The site on this rhodanese-like domain-containing protein, from a Gammaproteobacteria bacterium, poses a mixed chemical problem. Tryptophans and leucines lie among acidic and basic side chains, spread over helices and loops, so a binder has to cover nonpolar surface without leaving buried polar groups short of partners. The binder here is an antibody Fv. Every structure and every binding outcome below comes from computational prediction, not from measurement.

Target sequence: MTSRLNAYWPRLAGLFLLGVIGFAAHAGEEGESPPSVEGATTIDIPEAQRLHAAGVKFIDVRNPRLFARRHVPGAIHLNLTDDFNLANLSATVGKDEPFVIYCSGITCSRSSDAAAWAVEWGFSQVKYFREGMAGWRDAGLPMVTSDD

Starting design: VH: QVQLVQSGAEVKKPGSSVKVSCKASGGTFSNYVVGWVRQAPGQGLEWVGSVTVIISLANYARKFQGRVTITADKSSNIAYMELTSLRFEDTAVYYCARNGDEISYLNPSTFSRALDVWGQGTTVTVSS VL: QSALTQPPSASGSPGQSVTISCTGTYNDDDDDNYVSWYQQHAGKVPKLMIFEVSKRPSGVPDRFSGSKSGNTASLTVSGLQAEDEADYYCSSSRGLSLRLVFGGGTKLTVL

Folding the sequences together gives this model.
């Protein structure tokens, strides 16, 4: 991928105000991850659950403290800031193998960044699970936790 | 030594566009992460966006999405920021700046995430 | 973008120490190690003084120090000198992409 990756889709809802408020709804989306990543597929919680049940690999890109506290069962930890690289991802999944990238939820930009790099490295079946660990937990899905 | 030299001042009308250039010398430009920061008169620093030159991956502050495009031309060692649909509040000095270390295509997971080399700034004035 | 809160001004006399605070909205996913401080003299371009919370670039005197406790980072200028009079900005970064948030700035006055 040689084009600019702009996974962050701004809402075009212009308000009476100028600037950022004029293009976004009043509250804005400060802290929200992009709704999509070019070249990746955004998946919701039902699809994430289906893929997990089918044995599709989940890549957790959160920091080690959050991973240790709780994570998706069987998730492979590739901390974005030290372990997430072409060599490690390639050792984990094939270039045409579907896999899910997630982080904490809609306020976490780690998973969109990781998905963008995976697409750029030529991985063709990147599933961007934007709702992440928070969505998984709130749906009552099984987790590995530090209290187990 | 790494230097960033920006294009000259621009005076623009509301509704028009401006494209600011940032020419790098020294280092390996393809490994740069170039950030764009603006400062309106009497105001603080505001991040506009950045480009990871190796992969042409741009990220933008939410308030500028839809109006800003940040690119890099590896053959000329120039990064660009284009801002469209200019408004009076876009009047500012626009800086380009480089992340403190060079990023690796194979291993982008570590870098300083701080702007250590700054261009001289480009004043953009939006007036009717 | 998350806001970083700085006091709008700070002051001290030559030889004293001054500490400028930078408080951000808590976000569990952020890597707290990527706080930076910039100095900007009037009419000049910003200069990086501190990165990764407490590290100094080559050429920055050791009387400039940074620290962090919880959700608050601090820049301390000890042995205050007249040339330290400037605006100071904190910033933080997120993810692999260079995504920065700046504080509103603190005007440091040397009395």
């Amino acid at each position: 991928m040689t084009s600019r990756l702009n996974a962050y889709w701004p809402r075009l809802a212009g308000l009476f105000l100028l600037g950022v408020i004029g293009f976004a709804a009043h509250a804005g989306e400060e802290g929200e991850s992009p709704p999509s990543v070019e070249g990746a597929t955004t998946i919701d919680i039902p699809e994430a659950q289906r893929l997990h049940a089918a044995g599709v690999k989940f890549i957790d890109v959160r920091n080690p403290r959050l991973f240790a506290r709780r994570h998706v069962p069987g998730a492979i930890h590739l901390n974005l800031t030290d372990d997430f690289n072409l060599a490690n991802l390639s050792a984990t999944v094939g270039k045409d193998e579907p896999f899910v990238i997630y982080c904490s939820g809609i306020t976490c930009s780690r998973s969109s960044d990781a998905a963008a790099w995976a697409v750029e490295w030529g991985f063709s079946q990147v599933k961007y699970f934007r709702e992440g660990m928070a969505g998984w937990r709130d749906a009552g899905l099984p987790m590995v936790t530090s209290d187990d | 030594q790494v230097q960033l030299v920006q294009s000259g001042a621009e005076v623009k009308k509301p509704g028009s566009s401006v494209k600011v250039s940032c020419k790098a010398s020294g280092g390996t430009f393809s490994n740069y992460v170039v950030g764009w920061v603006r400062q309106a008169p009497g105001q603080g620093l505001e991040w506009v966006g950045s480009v990871t030159v190796i992969i042409s991956l741009a990220n933008y502050a939410r308030k500028f999405q839809g109006r800003v495009t940040i690119t890099a031309d590896k053959s000329s060692n120039i990064a660009y920021m284009e801002l469209t649909s200019l408004r009076f509040e876009d009047t500012a000095v626009y800086y380009c700046a480089r992340n403190g270390d060079e990023i690796s295509y194979l291993n982008p997971s570590t870098f300083s995430r701080a702007l250590d080399v700054w261009g001289q700034g480009t004043t953009v004035t939006v007036s009717s | 973008q998350s806001a970083l809160t700085q006091p709008p001004s700070a002051s001290g006399s030559p030889g004293q120490s001054v500490t400028i605070s930078c408080t951000g909205t808590y976000n569990d996913d952020d890597d707290d190690n990527y706080v930076s401080w910039y100095q900007q003299h009037a009419g000049k371009v910003p200069k990086l003084m501190i990165f990764e919370v407490s590290k100094r670039p080559s050429g920055v005197p050791d009387r400039f120090s940074g620290s962090k406790s919880g959700n608050t980072a601090s820049l301390t200028v000890s042995g205050l000198q007249a040339e330290d009079e400037a605006d100071y900005y904190c910033s933080s970064s997120r993810g692999l992409s260079l995504r920065l948030v700046f504080g509103g700035g603190t005007k440091l006055t040397v009395l």

Numbering is sequential along each chain and follows no antibody scheme. Binder residues are marked heavy or light, and residues with neither label belong to the target.

In the starting model, heavy I55 in CDR-H2, along with heavy Y105 and heavy P108 in CDR-H3, gathers around the target's helical residues W117, E120 and W121. CDR-H3 also follows the target from T81 to L86. Light L96 in CDR-L3 meets L80, D113 and W117, while the aspartate-rich CDR-L1 lies near N63 and R110.

Round 1 makes the substitution heavy L106->D in CDR-H3, and predicted binding is stronger than for the starting design. The leucine forms a main-chain hydrogen bond with the backbone of target L86. The aspartate keeps that bond and, in a shifted pose, also rests against L86. A backbone bond needs no particular side chain, which may be why a large nonpolar one is dispensable here, although the contacts show no specific role for the new charge. The substitution is carried forward.

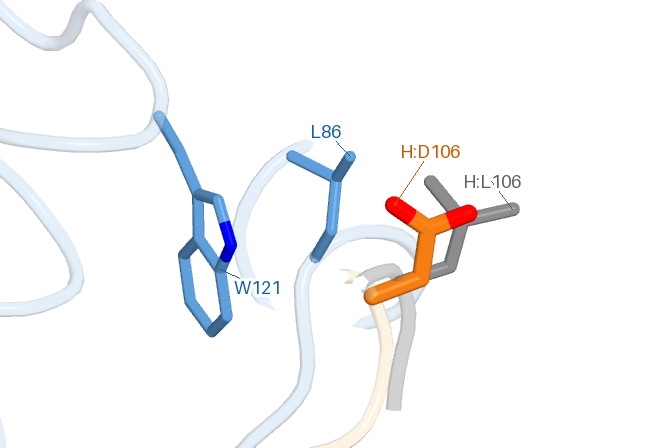
Heavy L106->D near target L86 and W121, with the old side chain in gray, the new one in orange and target residues in blue. Only one of the repeated predictions is pictured each time, with dashes for its possible hydrogen bonds; only those that persist from model to model count as bonds in the text.

Round 2 tries light R94->I in CDR-L3, which is expected to reduce affinity relative to the best design so far. The arginine forms a salt bridge with target E30, whereas the isoleucine only grazes S109. Light D31 gains a salt bridge to R110, but this apparently does not make up for placing a nonpolar group in polar surroundings. The arginine stays.

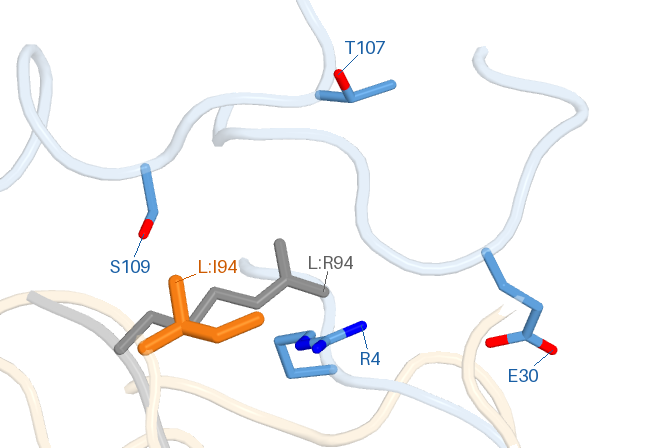
Light R94->I with target R4, E30, T107 and S109.

In round 3, heavy P108->G in CDR-H3 makes predicted binding much weaker. The proline ring lies against both target tryptophans, W117 and W121, and glycine keeps only a faint contact with W117. Heavy N107 also leaves N85, though heavy I55 picks up A116. Proline offers aromatic rings a compact nonpolar face and restrains its own backbone, so glycine probably costs both surface and loop shape. The substitution is dropped.

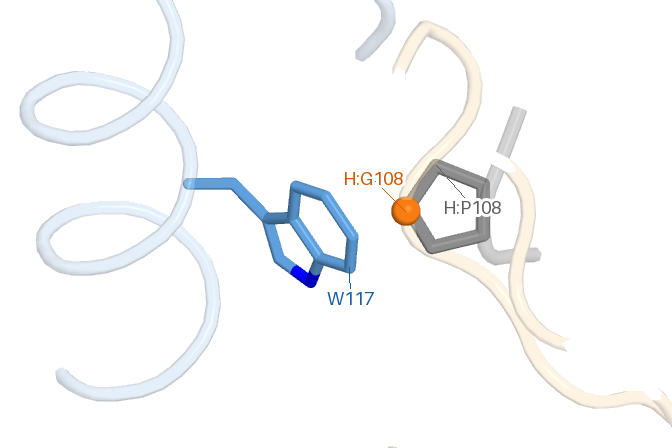
Heavy P108->G beside target W117, with the old binder laid onto the new pose.

Round 4 changes the neighbour, heavy N107->S, and predicted binding is reduced. The asparagine sits against target N85, which the shorter serine hardly reaches. A new hydrogen bond from heavy S109 to the backbone of T81 does not appear to compensate in this design, and the asparagine is retained.

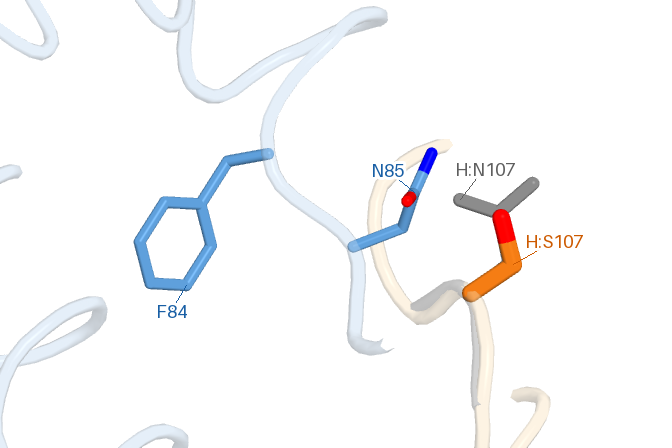
Heavy N107->S with target F84 and N85.

Round 5 combines heavy L57->V / light L100->M, and predicted binding is improved. In CDR-H2, the leucine brushes target D113 and A116, and the valine brushes only A116. The CDR-L3 position makes no lasting contact as either leucine or methionine. The pose adjusts and light D31 gains a salt bridge with R110, so the benefit may be indirect, and it cannot be assigned to either substitution alone. Both enter the best design so far.

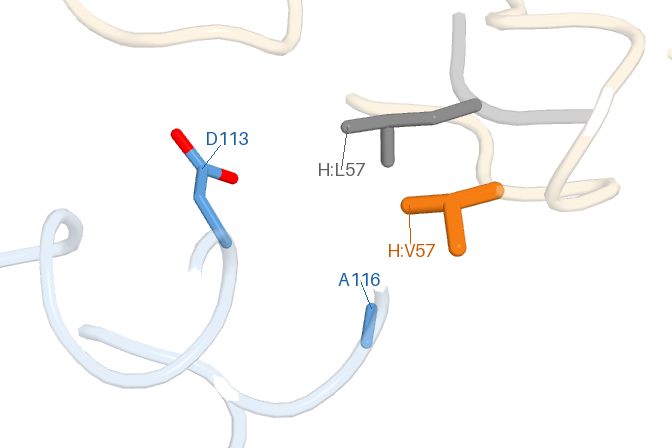
Heavy L57->V with target D113 and A116.

Round 6 pairs heavy I103->G / heavy Y105->L in CDR-H3 and is expected to reduce affinity greatly. The isoleucine leans on target W117, a contact that glycine cannot supply. The tyrosine lies against E120 and W121 and hydrogen-bonds to the E120 backbone, but leucine preserves only the bond from its own main chain to W121. The salt bridge between light D31 and R110 goes too, as does a contact between framework residue heavy R62 and G31. Uncovering the tryptophan patch is a likely cause, though this round cannot divide the cost between the substitutions. Neither is kept.

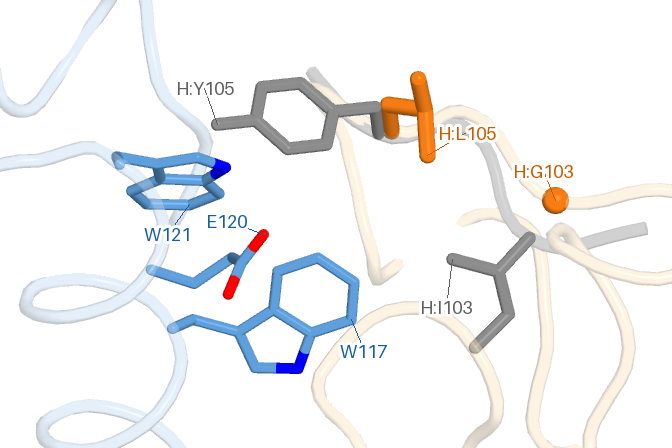
Heavy I103->G / heavy Y105->L with target W117, E120 and W121.

With heavy F111->Y in round 7, predicted binding is weaker. Neither ring at this CDR-H3 position makes a persistent contact with the target, and the only loss elsewhere is that of heavy R62 against G31. The contacts do not explain why an added hydroxyl should matter. Phenylalanine remains.

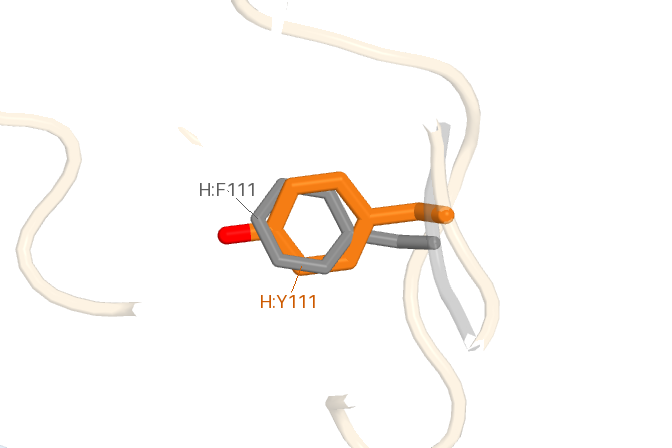
Heavy F111->Y, with no target residue close enough to be drawn.

Round 8 introduces heavy I54->L / light D28->N, and predicted binding is reduced. In CDR-H2, the isoleucine contacts target W117 and E120, while the leucine reaches only W117. In CDR-L1, the aspartate has a salt bridge with R65 and main-chain hydrogen bonds to N63 and R65. The neutral asparagine merely skims N63, R65 and L66. Light D29 also comes away from L66, and heavy R62 from G31. The lost charge pair is a plausible cause, but the altered branching in the heavy chain could contribute. Both substitutions are set aside.

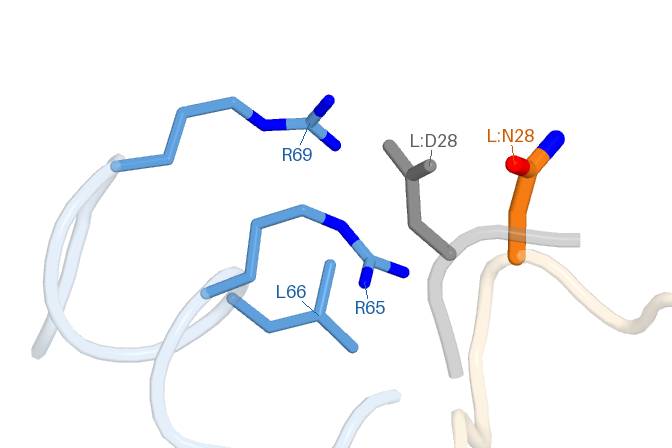
Light D28->N with target R65, L66 and R69.

Round 9 brings heavy F29->L in CDR-H1, which is expected to enhance affinity. Neither residue engages the target consistently. In the shifted pose, however, heavy Y105 gains a further hydrogen bond to E120 and light R94 bonds to the backbone of T107, while heavy R62 leaves G31. This CDR-H1 position usually points into the antibody domain, so a smaller side chain may let the loops settle differently. The leucine joins the best design so far.

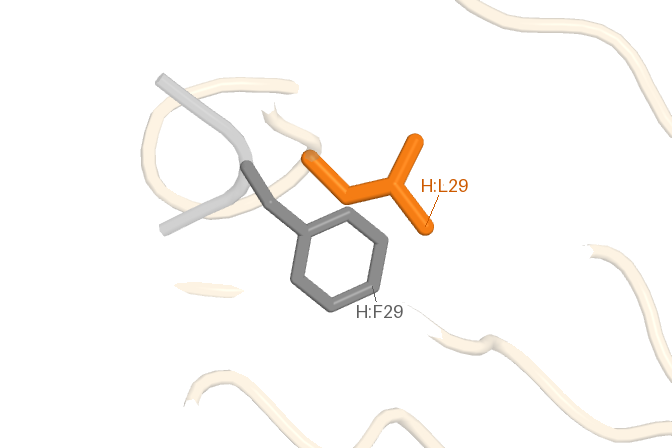
Heavy F29->L, with the old binder laid onto the new pose and no target residue close enough to be drawn.

Round 10 tests heavy Y105->L alone, and predicted binding is weaker. Leucine keeps the main-chain bond to target W121 and finds W117, but gives up the tyrosine's hydrogen bonds to E120 and its close fit against E120 and W121. Light R94 also loses T107. A site that sets an acid beside a tryptophan seems to suit a ring bearing a hydroxyl better than a purely aliphatic group. The loss is smaller than in round 6, suggesting that heavy I103 contributes too, although the parent designs differ. Tyrosine is retained.

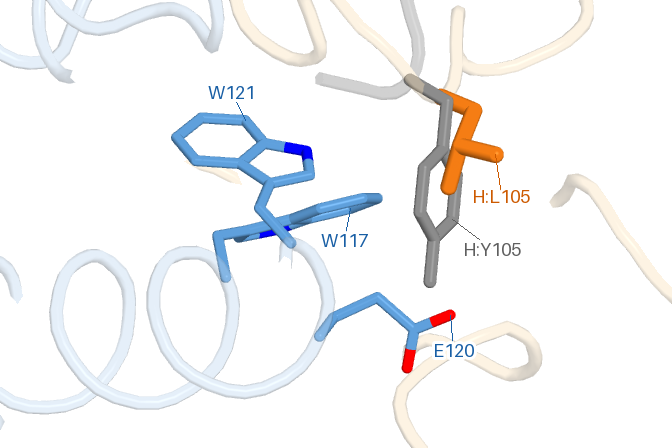
Heavy Y105->L with target W117, E120 and W121.

In round 11, heavy I54->F is expected to reduce affinity. Both side chains rest on target W117, so the local contact says little. As the pose moves, CDR-L1 gains contacts with N63 and S104, but a hydrogen bond from heavy Y105 to E120 is lost, along with that from light R94 to T107. The bulkier ring may nudge the binder into a less favorable position. Isoleucine stays.

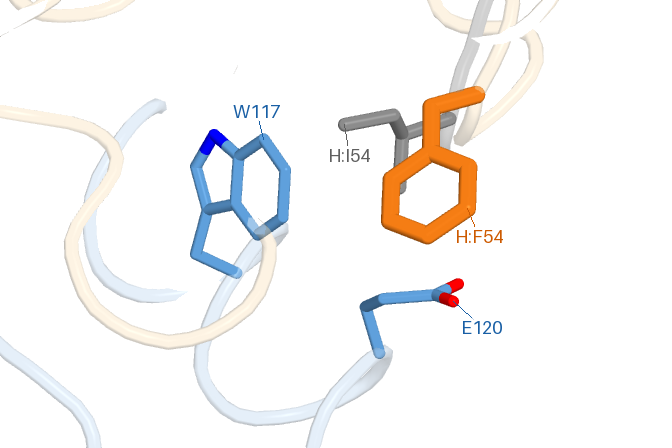
Heavy I54->F with target W117 and E120.

Round 12 makes light L96->S in CDR-L3, and predicted binding is reduced. The leucine fits among target L80, D113 and W117, with its main chain bonded to D113. Serine has only a backbone-to-backbone bond with S109. Light R99 loses its contact with S109 and its salt bridge to D113, and light R94 loses T107, while heavy I55 gains A116. The leucine probably fills a nonpolar recess and thereby positions the rest of its loop, and it is kept.

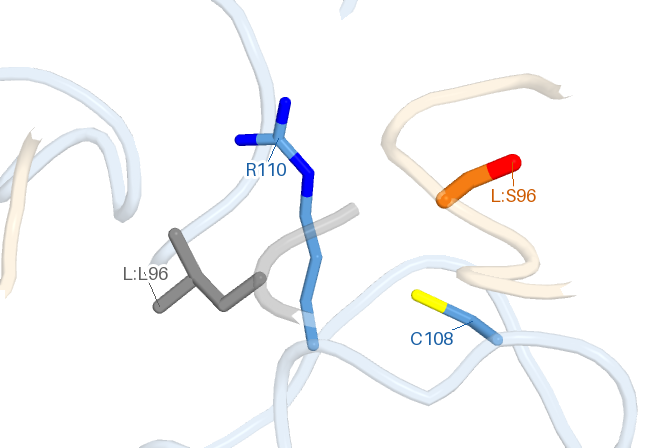
Light L96->S with target C108 and R110, the old binder laid onto the new pose.

Next door, light G95->L in round 13 gives weaker predicted binding. Glycine lies just within reach of target L80, S109 and D113, whereas leucine presses against S109 and R110. Heavy I55 gains A116, and light R94 loses its bond to T107. Added contact does not help here, perhaps because it puts a nonpolar group against polar residues, or because the loop needs glycine's backbone freedom. The substitution is dropped.

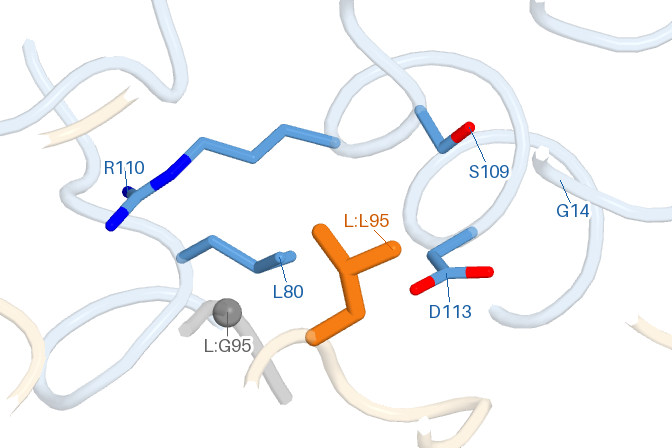
Light G95->L with target G14, L80, S109, R110 and D113.

Round 14 joins light D31->E / light R94->G, leaving predicted binding essentially unchanged. The aspartate's salt bridge to target R110 gives way to glancing contacts between the glutamate and N63 and L66. The arginine's bond to T107 disappears, and the glycine scarcely meets D113. Meanwhile light D29 settles against S104 and the main chain of light S97 bonds to D113, which may offset the losses. Arginine is thus not indispensable in this setting, and the cost in round 2 may partly reflect isoleucine itself or the earlier pose. The pair is not adopted.

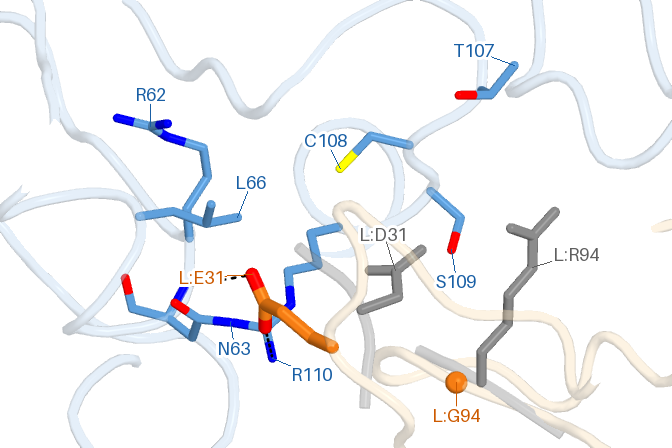
Light D31->E / light R94->G with target R62, N63, L66, T107, C108, S109 and R110.

Round 15 applies heavy N107->S to the best design so far, and this time predicted binding is about the same. As in round 4, contact with target N85 fades and heavy S109 bonds to the T81 backbone. These contacts do not explain the different outcome, which may depend on the substitutions adopted in between. Asparagine stays in place.

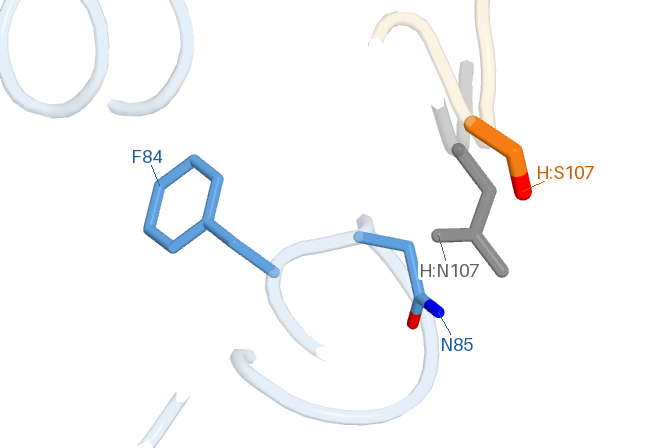
Heavy N107->S beside target F84 and N85.

Heavy D116->A, in round 16, is expected to have little effect on affinity. This position at the base of CDR-H3 has no sustained target contact with either side chain. Light R94 loses its bond to T107 without evident cost, which suggests that this bond alone does not account for the earlier outcomes. The aspartate is retained.

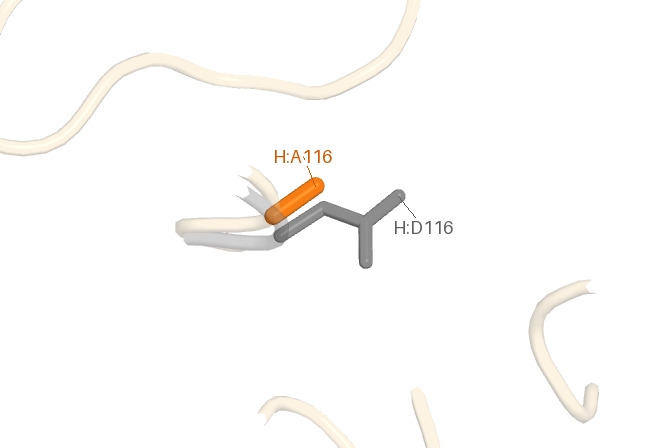
Heavy D116->A, with no target residue close enough to be drawn.

Round 17 tries heavy S109->A in CDR-H3, and predicted binding is effectively unchanged. Serine and alanine both sit against target T81, so a small side chain seems sufficient, with or without the hydroxyl. The substitution is not carried forward.

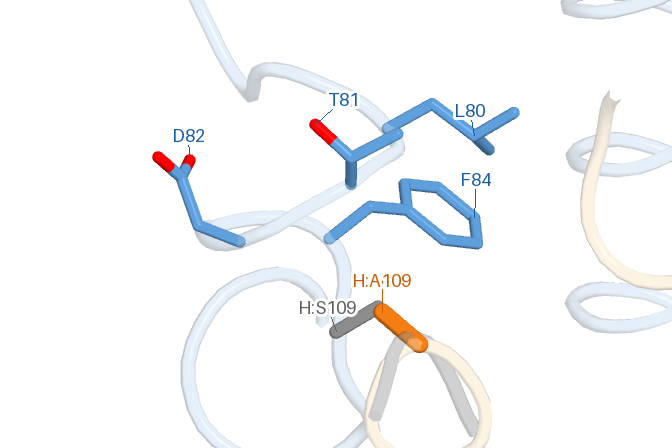
Heavy S109->A with target L80, T81, D82 and F84.

The best design overall is the one from round 9, carrying heavy F29->L / heavy L57->V / heavy L106->D / light L100->M. Its predicted binding is much stronger than that of the starting design, and its interface is modelled with confidence.

Final design: VH: QVQLVQSGAEVKKPGSSVKVSCKASGGTLSNYVVGWVRQAPGQGLEWVGSVTVIISVANYARKFQGRVTITADKSSNIAYMELTSLRFEDTAVYYCARNGDEISYDNPSTFSRALDVWGQGTTVTVSS VL: QSALTQPPSASGSPGQSVTISCTGTYNDDDDDNYVSWYQQHAGKVPKLMIFEVSKRPSGVPDRFSGSKSGNTASLTVSGLQAEDEADYYCSSSRGLSLRMVFGGGTKLTVL

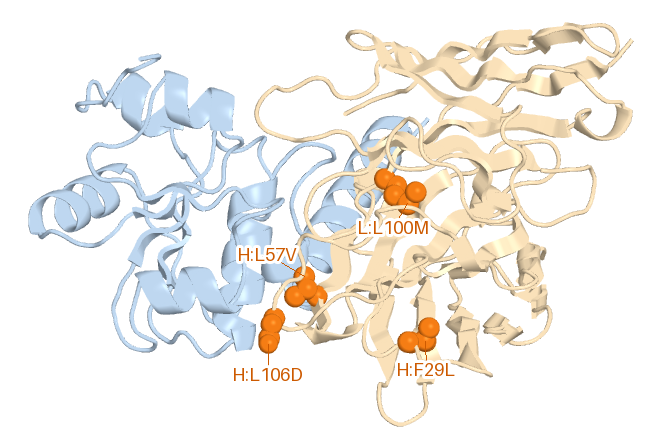
The whole final complex, with the target in pale blue, the binder in pale orange and the side chains that differ from the start as orange spheres.

The predictions favor a binder that closely covers the target's W117, E120 and W121. That means a rigid proline at heavy 108 against the tryptophans, a tyrosine at heavy 105 offering both a ring and hydrogen bonds, and aliphatic side chains around W117, supplied here by isoleucines at heavy 54, heavy 55 and heavy 103. A leucine at light 96 extends this cover to L80, with glycine preferred to leucine beside it at light 95. Aspartate is favored over leucine at heavy 106, where the backbone pairs with L86.

Around this core, the final model matches charges, with light D31 and light D32 facing R110 and light R99 facing D113, though some of the polar contacts appear exchangeable. Heavy 109 accepts serine or alanine, and asparagine is the safer choice at heavy 107. Positions with little or no target contact also count, since the predictions favor leucine at heavy 29 and the combination of valine at heavy 57 with methionine at light 100, possibly through their effect on the pose. They disfavor trimming the side chains that cover the tryptophans, placing a bulky ring at heavy 54, adding a hydroxyl at heavy 111, and putting branched nonpolar residues at light 94 or light 95, where the target turns polar.